Side-chain changes in a nanobody against a Bacillota reverse transcriptase domain-containing protein

The target was a reverse transcriptase domain-containing protein from Bacillota, modelled with this sequence: MKWEEVRRIYPDRFVKIQILKAHIEDNVRYIDDLAVVKAFDDEREATRELVRTKDDELVYHTGKEKLEVQIKQIFGFRGAI

The starting nanobody, numbered sequentially along its chain, was: EVQLVESGGGVVQPGGSLRLSCAASGSTDDILQMAWYRQAPGKQRELVALISNVDLIESADSVKGRFTISRVNAKDTVYLQMNSLRPEDTALYYCYMRKLVGVTSVKYWGQGTLVTVSS

A model of the two together, with the target as the first chain:
């Protein structure tokens, strides 16, 4: 499935997803295919699942338009507040 | 490769406070979770607090209401604010990161910072 389809089926919910296909282009990770393992009604249930996620799984929220696990590396200084 | 460097450990009296810091360096993209674990002498390493990339927070029952995990907007630093410290909180505290690599994830551990709570 694509993230946009997951958002339509499970609107405004936490979901546990399995990553099936991904690629990197210009240091940005794209999730090309995924499966929904579980959808949660309750934030506490989703939180308990965090410590039980498999290596190819993550918990995310369908309120977010993009499935963003990528952060571009900034060369040089970091951490000044 | 990622390096995790803990700081802020030390000796403190019961009822005192400490703030631990974990700075991450290297390839710090695609972070899924960061956490603090601790290990007391003769005990197994245990989760203290975890924060996910969607700001879900889990913590051990023994520290709820006393310890707070947080992260800075740069996403490479995690803090543990420890209040109302007790002798049983004495342990080596480890920073942990779970990072997405391909379709799987890799786990990184810091070297630990020692917290001693004694009179």
């Amino acid at each position: 499935m694509k993230w946009e389809e997951v958002r339509r089926i499970y609107p405004d919910r936490f979901v546990k997803i399995q990553i099936l296909k991904a690629h990197i282009e210009d240091n940005v990770r794209y999730i090309d295919d995924l499966a929904v393992v579980k959808a949660f009604d309750d934030e506490r249930e989703a939180t308990r699942e965090l410590v039980r996620t498999k290596d190819d799984e993550l918990v995310y929220h369908t309120g977010k338009e993009k499935l963003e696990v990528q952060i571009k590396q900034i060369f040089g200084f970091r951490g000044a507040i | 490769e990622v390096q995790l460097v803990e700081s802020g450990g030390g000796v403190v009296q019961p009822g005192g406070s400490l703030r631990l810091s974990c700075a991450a360096s290297g390839s710090t993209d695609d972070i899924l979770q960061m956490a603090w674990y601790r290990q007391a002498p003769g005990k197994q390493r245990e989760l203290v607090a975890l924060i996910s990339n969607v700001d879900l927070i889990e913590s051990a029952d023994s520290v709820k209401g006393r310890f707070t995990i947080s992260r800075v907007n740069a996403k490479d630093t995690v803090y543990l604010q420890m209040n109302s410290l007790r002798p049983e909180d004495t342990a080596l505290y480890y920073c942990y990161m779970r990072k997405l690599v391909g379709v799987t994830s890799v786990k990184y551990w810091g070297q630990g910072t020692l917290v001693t709570v004694s009179s």

Each binding verdict rests on a predicted interface, so structures and outcomes alike were computed, not measured.

My read on p.Arg98Leu, in CDR3, was a large predicted loss in affinity. Binder Arg98 had hydrogen-bonded to target Thr53 and to the backbone of target Lys54 and Glu57. A leucine side chain cannot donate hydrogen bonds, which may explain why the variant could not be placed reliably on the target. The starting design remained the current lead.

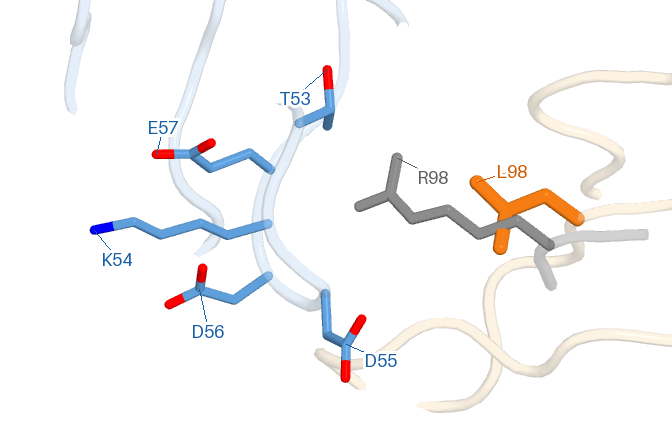
The p.Arg98Leu change beside target Thr53, Lys54 and Glu57, with the old side chain gray, the new one orange and target residues blue. The close-ups each come from a single predicted structure, whose polar contacts are dashed; the text goes by what most predictions agree on, which may be fewer bonds.

The next variant combined p.Leu56Val, p.Leu100Tyr and p.Ser105Met, and predicted binding fell far below that of the current lead. In CDR2, Leu56 had rested against target Phe14, Glu43, Ala46 and Leu50. In CDR3, Leu100 had met target Ile19, Arg29 and Val69, while binder Ser105 hydrogen-bonded to the backbone of target Asp55. No dependable complex emerged, and this variant alone could not apportion the blame.

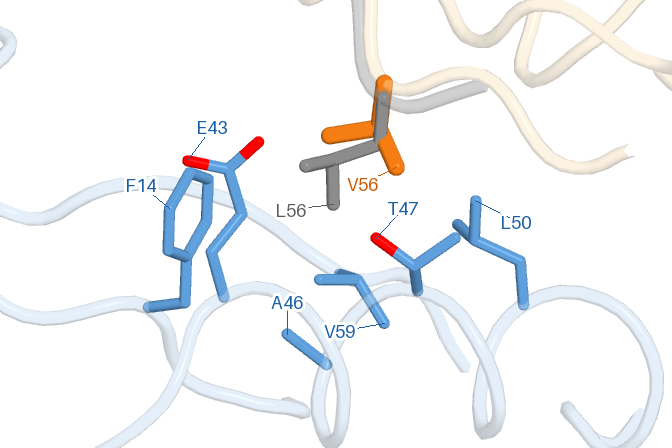
The p.Leu56Val change, overlaid on the earlier design's pose, near target Phe14, Ala46 and Leu50.

With p.Asp29Asn in CDR1, the nanobody was predicted to bind about as tightly as the current lead. Binder Asp29 had leaned on target Ile71, whereas the asparagine only grazed target Gln70. Elsewhere, binder Asp30 let go of that glutamine and binder Lys107 gained a salt bridge to target Asp55. The charge at position 29 seemed dispensable, but the change was not kept.

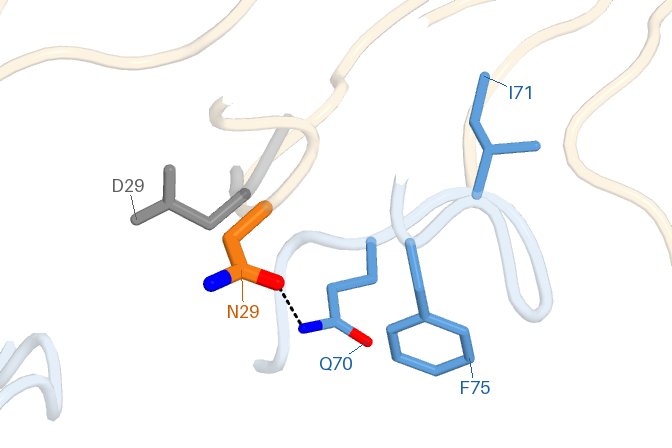
The p.Asp29Asn change near target Gln70, Ile71 and Phe75.

Applied together, p.Asn53Gly, p.Ile57Arg and p.Leu100Glu yielded a far looser predicted binder, with no trustworthy placement. In CDR2, Asn53 had touched target Tyr60, and binder Ile57 had brushed target Thr47. Glutamate at binder position 100 might have paired with target Arg29, but it also brought charge toward the nonpolar target Ile19 and Val69. That possible cost could not be separated from the other changes.

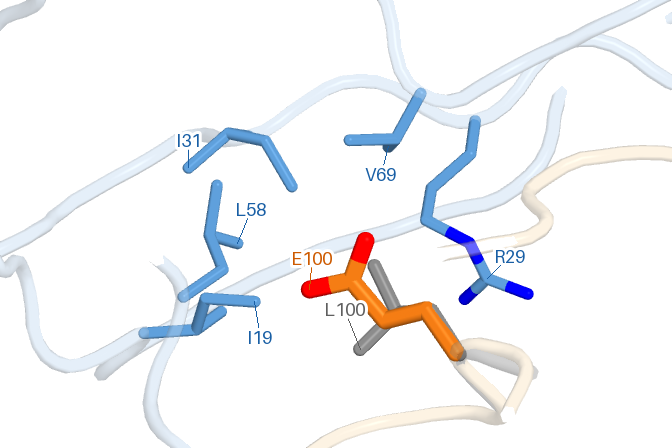
The p.Leu100Glu change, overlaid on the earlier design's pose, near target Ile19, Arg29 and Val69.

Under p.Ser27Lys, the modelled interaction was essentially unaffected. Neither serine nor lysine at this CDR1 position made a lasting contact with the target, so the added charge presumably had little to act on. The current lead stayed as it was.

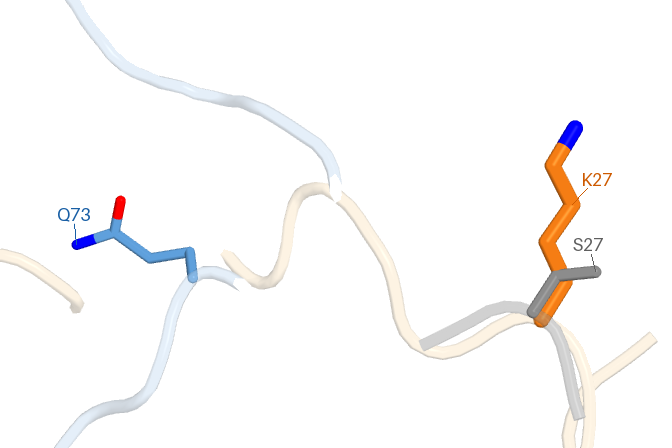
The p.Ser27Lys change shown with target Gln73.

In predicted binding, p.Leu56Val alone was severely impaired, and its position on the target became uncertain. Binder Leu56 had bridged Phe14 on a target strand and the target's helical Glu43, Ala46 and Leu50. Valine is also hydrophobic, but it is shorter and branches nearer the backbone, so it probably could not fill that space. This change could by itself account for the earlier loss in the variant containing it.

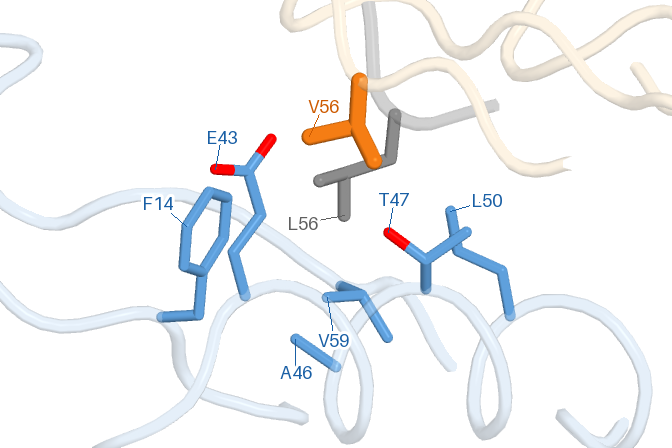
The p.Leu56Val change among target Phe14, Glu43, Ala46 and Leu50.

My reading of p.Asn53Ser, p.Ile57Glu and p.Ser105Gly together was a steep drop in predicted affinity. Binder Ser53 lost the asparagine's contact with target Tyr60, and binder Glu57, like the isoleucine, only skimmed target Thr47. Binder Gly105 kept the main-chain hydrogen bond with target Asp55 but lacked the hydroxyl that had also bonded to that residue's backbone. Either loss, or the new charge, could have contributed.

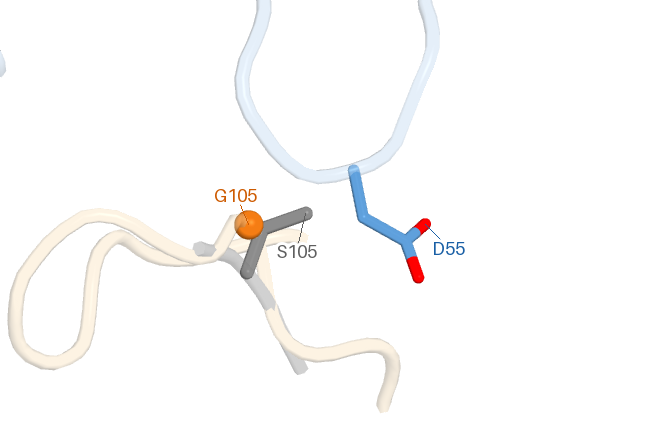
The p.Ser105Gly change beside target Asp55.

For p.Val54Ile in CDR2, the result was a gain in predicted binding over the current lead. Isoleucine met the same target residues as valine, Phe14, Tyr60 and Lys64, and its extra carbon may have fitted the aromatic surface more fully. The nanobody also shifted, bringing its Leu32 onto target Val69 while its Asp29 left target Ile71, so the benefit need not have been purely local. This variant became the current lead.

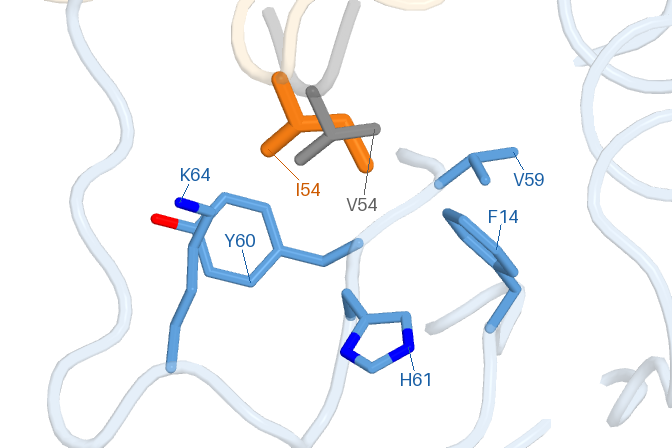
The p.Val54Ile change near target Phe14, Tyr60 and Lys64.

With p.Arg98Ser, the nanobody was predicted to bind far more loosely than the current lead. Binder Arg98 had hydrogen-bonded to target Thr53 and the backbone of target Lys54, Asp55 and Glu57, whereas serine held no stable contact. Since both a nonpolar and a small polar replacement had fared badly, this target loop seemed to need arginine's reach together with its hydrogen-bond donors.

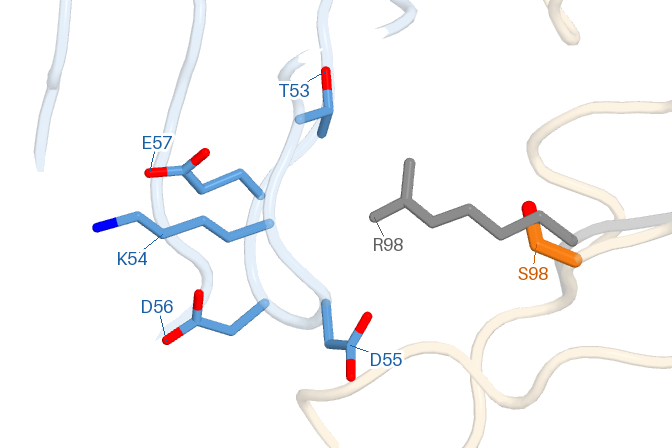
The p.Arg98Ser change beside target Thr53 through Glu57.

Introducing p.Val103Glu into CDR3 yielded a predicted binder equivalent to the current lead. Glutamate preserved the packing against target Ile19 and Lys21, probably through its methylene groups, and added a hydrogen bond to the backbone of target Ala22. Meanwhile binder Asp30 lost touch with target Val69. The new bond brought no net benefit, and the change was not retained.

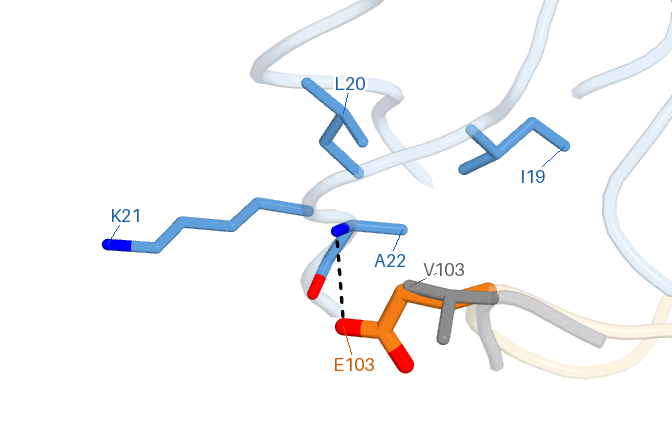
The p.Val103Glu change near target Ile19, Lys21 and Ala22.

Under p.Ile57Gly in CDR2, interaction with the target was predicted to be disfavored. Binder Ile57 had only brushed target Thr47, and glycine lay just as lightly against target Thr47 and Leu50. Other contacts were actually gained, including a hydrogen bond from binder Gln33 to target Thr53, so the contacts did not explain the loss. Glycine may have made the backbone beside binder Leu56 too flexible.

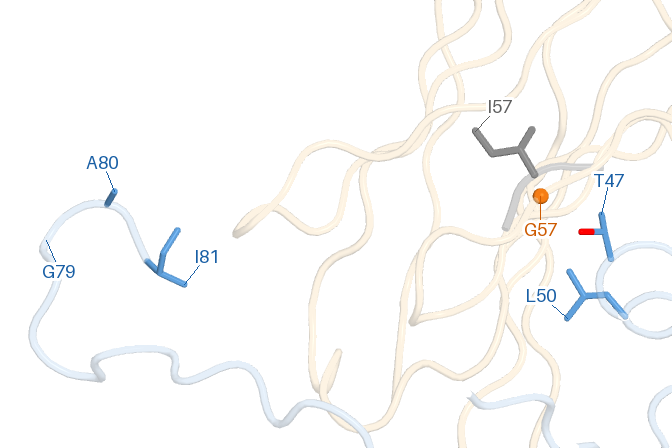
The p.Ile57Gly change near target Thr47 and Leu50.

As for predicted binding, p.Ile31Thr left it about unchanged. This CDR1 residue gave up its packing against target Ile71, and as the nanobody shifted, its Leu100 stopped packing against target Arg29 and its Gly102 lost a hydrogen bond there. Those contacts appeared expendable in this setting. The change was not carried forward.

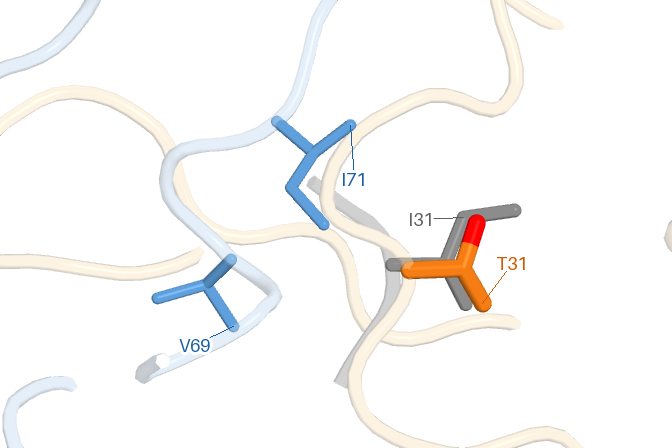
The p.Ile31Thr change near target Val69 and Ile71.

My read on p.Thr104Ser was no real difference in predicted affinity. Both side chains sat at the fringe of target Asp55 and Asp56, although the nanobody's position shifted. The threonine methyl at this CDR3 site apparently contributed little, and the current lead stood.

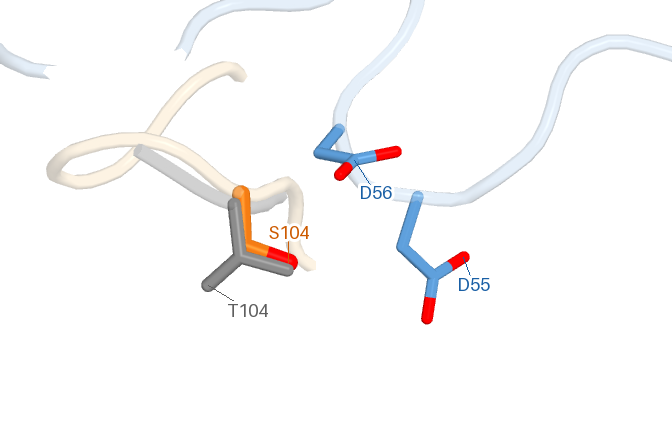
The p.Thr104Ser change beside target Asp55 and Asp56.

When p.Asn53Phe, p.Glu58Ile and p.Val103Thr were examined together, the result was a predicted gain over the current lead. Binder Asn53, by then resting on target Ile71, became a phenylalanine that lay across target Leu58, Tyr60 and Val69. Binder Ile58 kept the glutamate's contact with target Thr47 and also reached the target's helical Val51, while binder Thr103 met target Ile19 and Lys21 as valine had. Better coverage of nonpolar surface by CDR2 was a plausible cause, though no change was tested alone. All three entered the current lead.

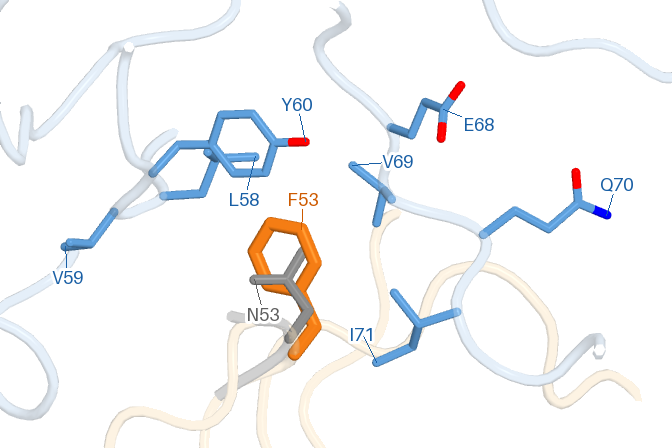
The p.Asn53Phe change near target Leu58, Tyr60 and Val69.

With p.Leu50Glu, p.Ser52Thr and p.Leu56Arg, the nanobody was expected to bind far more loosely than the current lead. The original CDR2 residues had all gathered around the target's own Leu50, with binder Leu56 also reaching target Phe14 and Glu43. The variant adopted a different pose in which none of the replacements held a consistent contact. Charged groups probably suited this largely hydrophobic patch poorly.

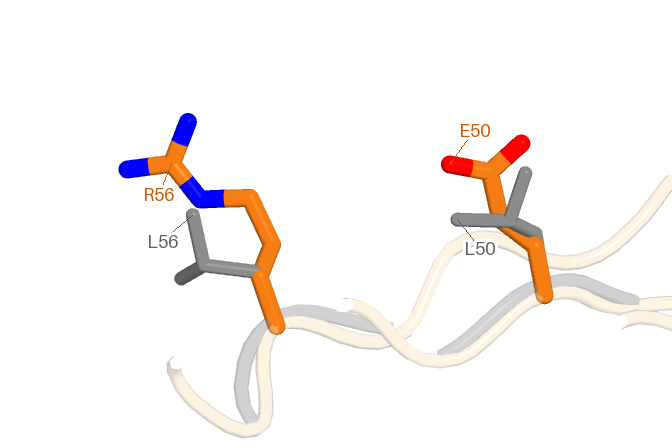
The p.Leu56Arg and p.Leu50Glu changes, with the old binder overlaid on the new pose and no target residues drawn.

Applying p.Ile54Gln, p.Gly102Thr and p.Thr104His yielded a looser predicted binder. Binder Gln54 stayed against target Tyr60 but lost target Phe14. In CDR3, the backbone of Thr102 hydrogen-bonded to target Arg29, and binder His104 settled against target Asp55 and Asp56. These additions may have been outweighed by thinner hydrophobic packing, since binder Phe53 also left target Leu58 and binder Ile58 left target Val51.

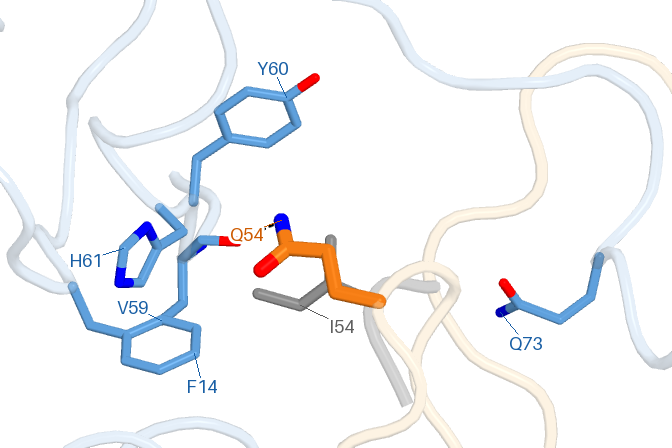
The p.Ile54Gln change near target Phe14, Tyr60 and His61.

Under p.Asp29Ala, p.Ser52Pro and p.Leu56Gly, the modelled interaction was strongly disfavored, and no reliable arrangement was found. Binder Asp29 had been marginal, but binder Ser52 and Leu56 had both pressed against target Leu50. Removing the Leu56 side chain was the likeliest cause, given the valine result, although proline could also have distorted CDR2.

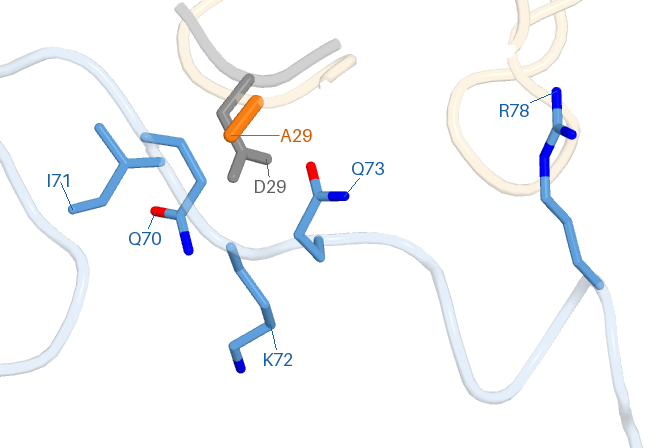
The p.Asp29Ala change near target Gln70, Ile71 and Lys72.

In predicted binding, the variant with p.Leu50Trp, p.Ile58Leu and p.Leu100Phe was greatly impaired. Binder Trp50 kept target Leu50 and reached target Val51, which binder Leu58 no longer touched. Binder Phe100 retained target Ile19 and Arg29 but traded target Val69 for Leu58. Elsewhere, binder Gln33 lost its hydrogen bond to the backbone of target Leu50, and binder Leu32 left target Leu58. The bulkier rings may have propped the surfaces apart, a reminder that hydrophobic side chains must also fit.

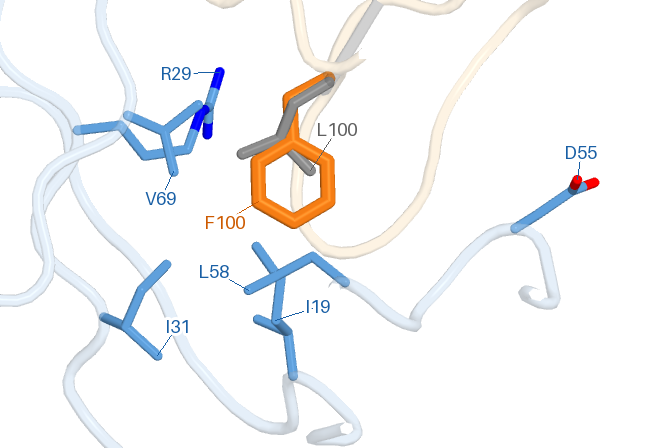
The p.Leu100Phe change among target Ile19, Arg29, Leu58 and Val69.

My reading of p.Leu32Asp, in CDR1, was a gain in predicted affinity. Aspartate kept the leucine's contact with target Leu58 but not with target Val69. New packing joined binder Leu56 to target Ala46, binder Leu100 to target Leu58 and binder Ser105 to target Asp55, while the salt bridges from binder Asp30 to target Arg29 and binder Lys107 to target Asp55 disappeared. The local contacts did not explain why a charge helped beside nonpolar residues, and the benefit may have come from resettling elsewhere. The change was kept.

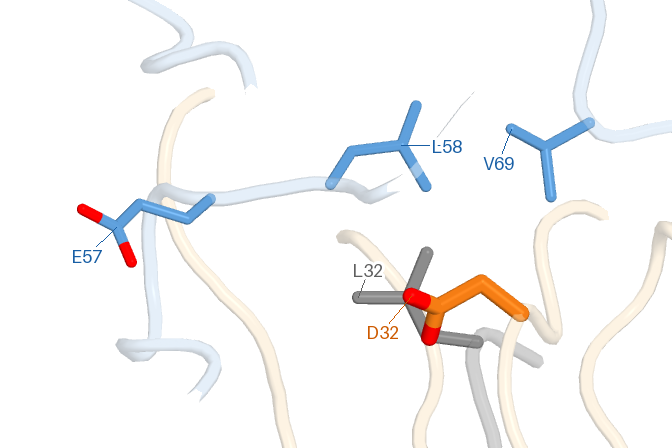
The p.Leu32Asp change near target Glu57, Leu58 and Val69.

The best design overall carried p.Leu32Asp, p.Asn53Phe, p.Val54Ile, p.Glu58Ile and p.Val103Thr. It was predicted to bind far better than the starting nanobody, with a confidently modelled interface.

Its sequence was: EVQLVESGGGVVQPGGSLRLSCAASGSTDDIDQMAWYRQAPGKQRELVALISFIDLIISADSVKGRFTISRVNAKDTVYLQMNSLRPEDTALYYCYMRKLVGTTSVKYWGQGTLVTVSS

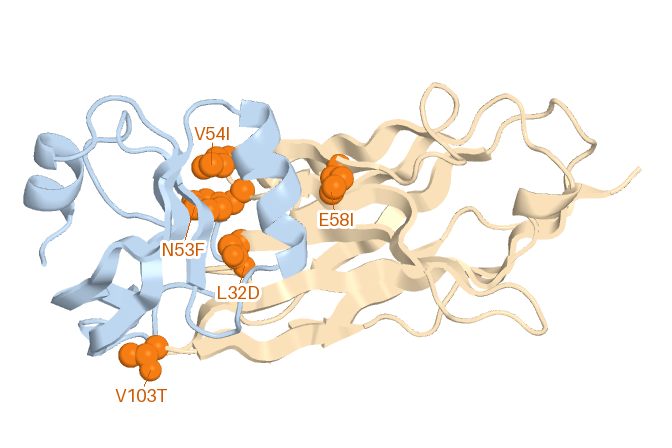
The whole final complex, with the target pale blue, the binder pale orange and side chains that differ from the start as orange spheres.

Taken together, the predictions favored a well-fitted hydrophobic face on CDR2. Binder position 56 called for leucine between target Phe14 and Leu50, with binder Leu50 and Ser52 alongside. Isoleucine did better than valine at binder position 54, against target Phe14 and Tyr60. Binder Phe53, over target Leu58, Tyr60 and Val69, and binder Ile58, against target Val51, were favored as a group with binder Thr103.

In CDR3, the predictions favored Arg98 for its hydrogen bonds to the backbone of target Lys54 and Glu57. They also supported keeping binder Leu100 against target Ile19, Arg29 and Val69, and binder Ser105 against target Asp55, although those positions were only changed in combinations. In CDR1, aspartate was preferred to leucine at position 32, for unclear reasons. Binder positions 27, 29, 31, 103 and 104 tolerated the single changes tried without benefit.

The predictions argued against shortening binder Leu56, replacing binder Arg98 or putting glycine at binder position 57. More tentatively, they discouraged charges or large rings facing target Leu50 or occupying binder position 100, where moderately sized aliphatic side chains fared best.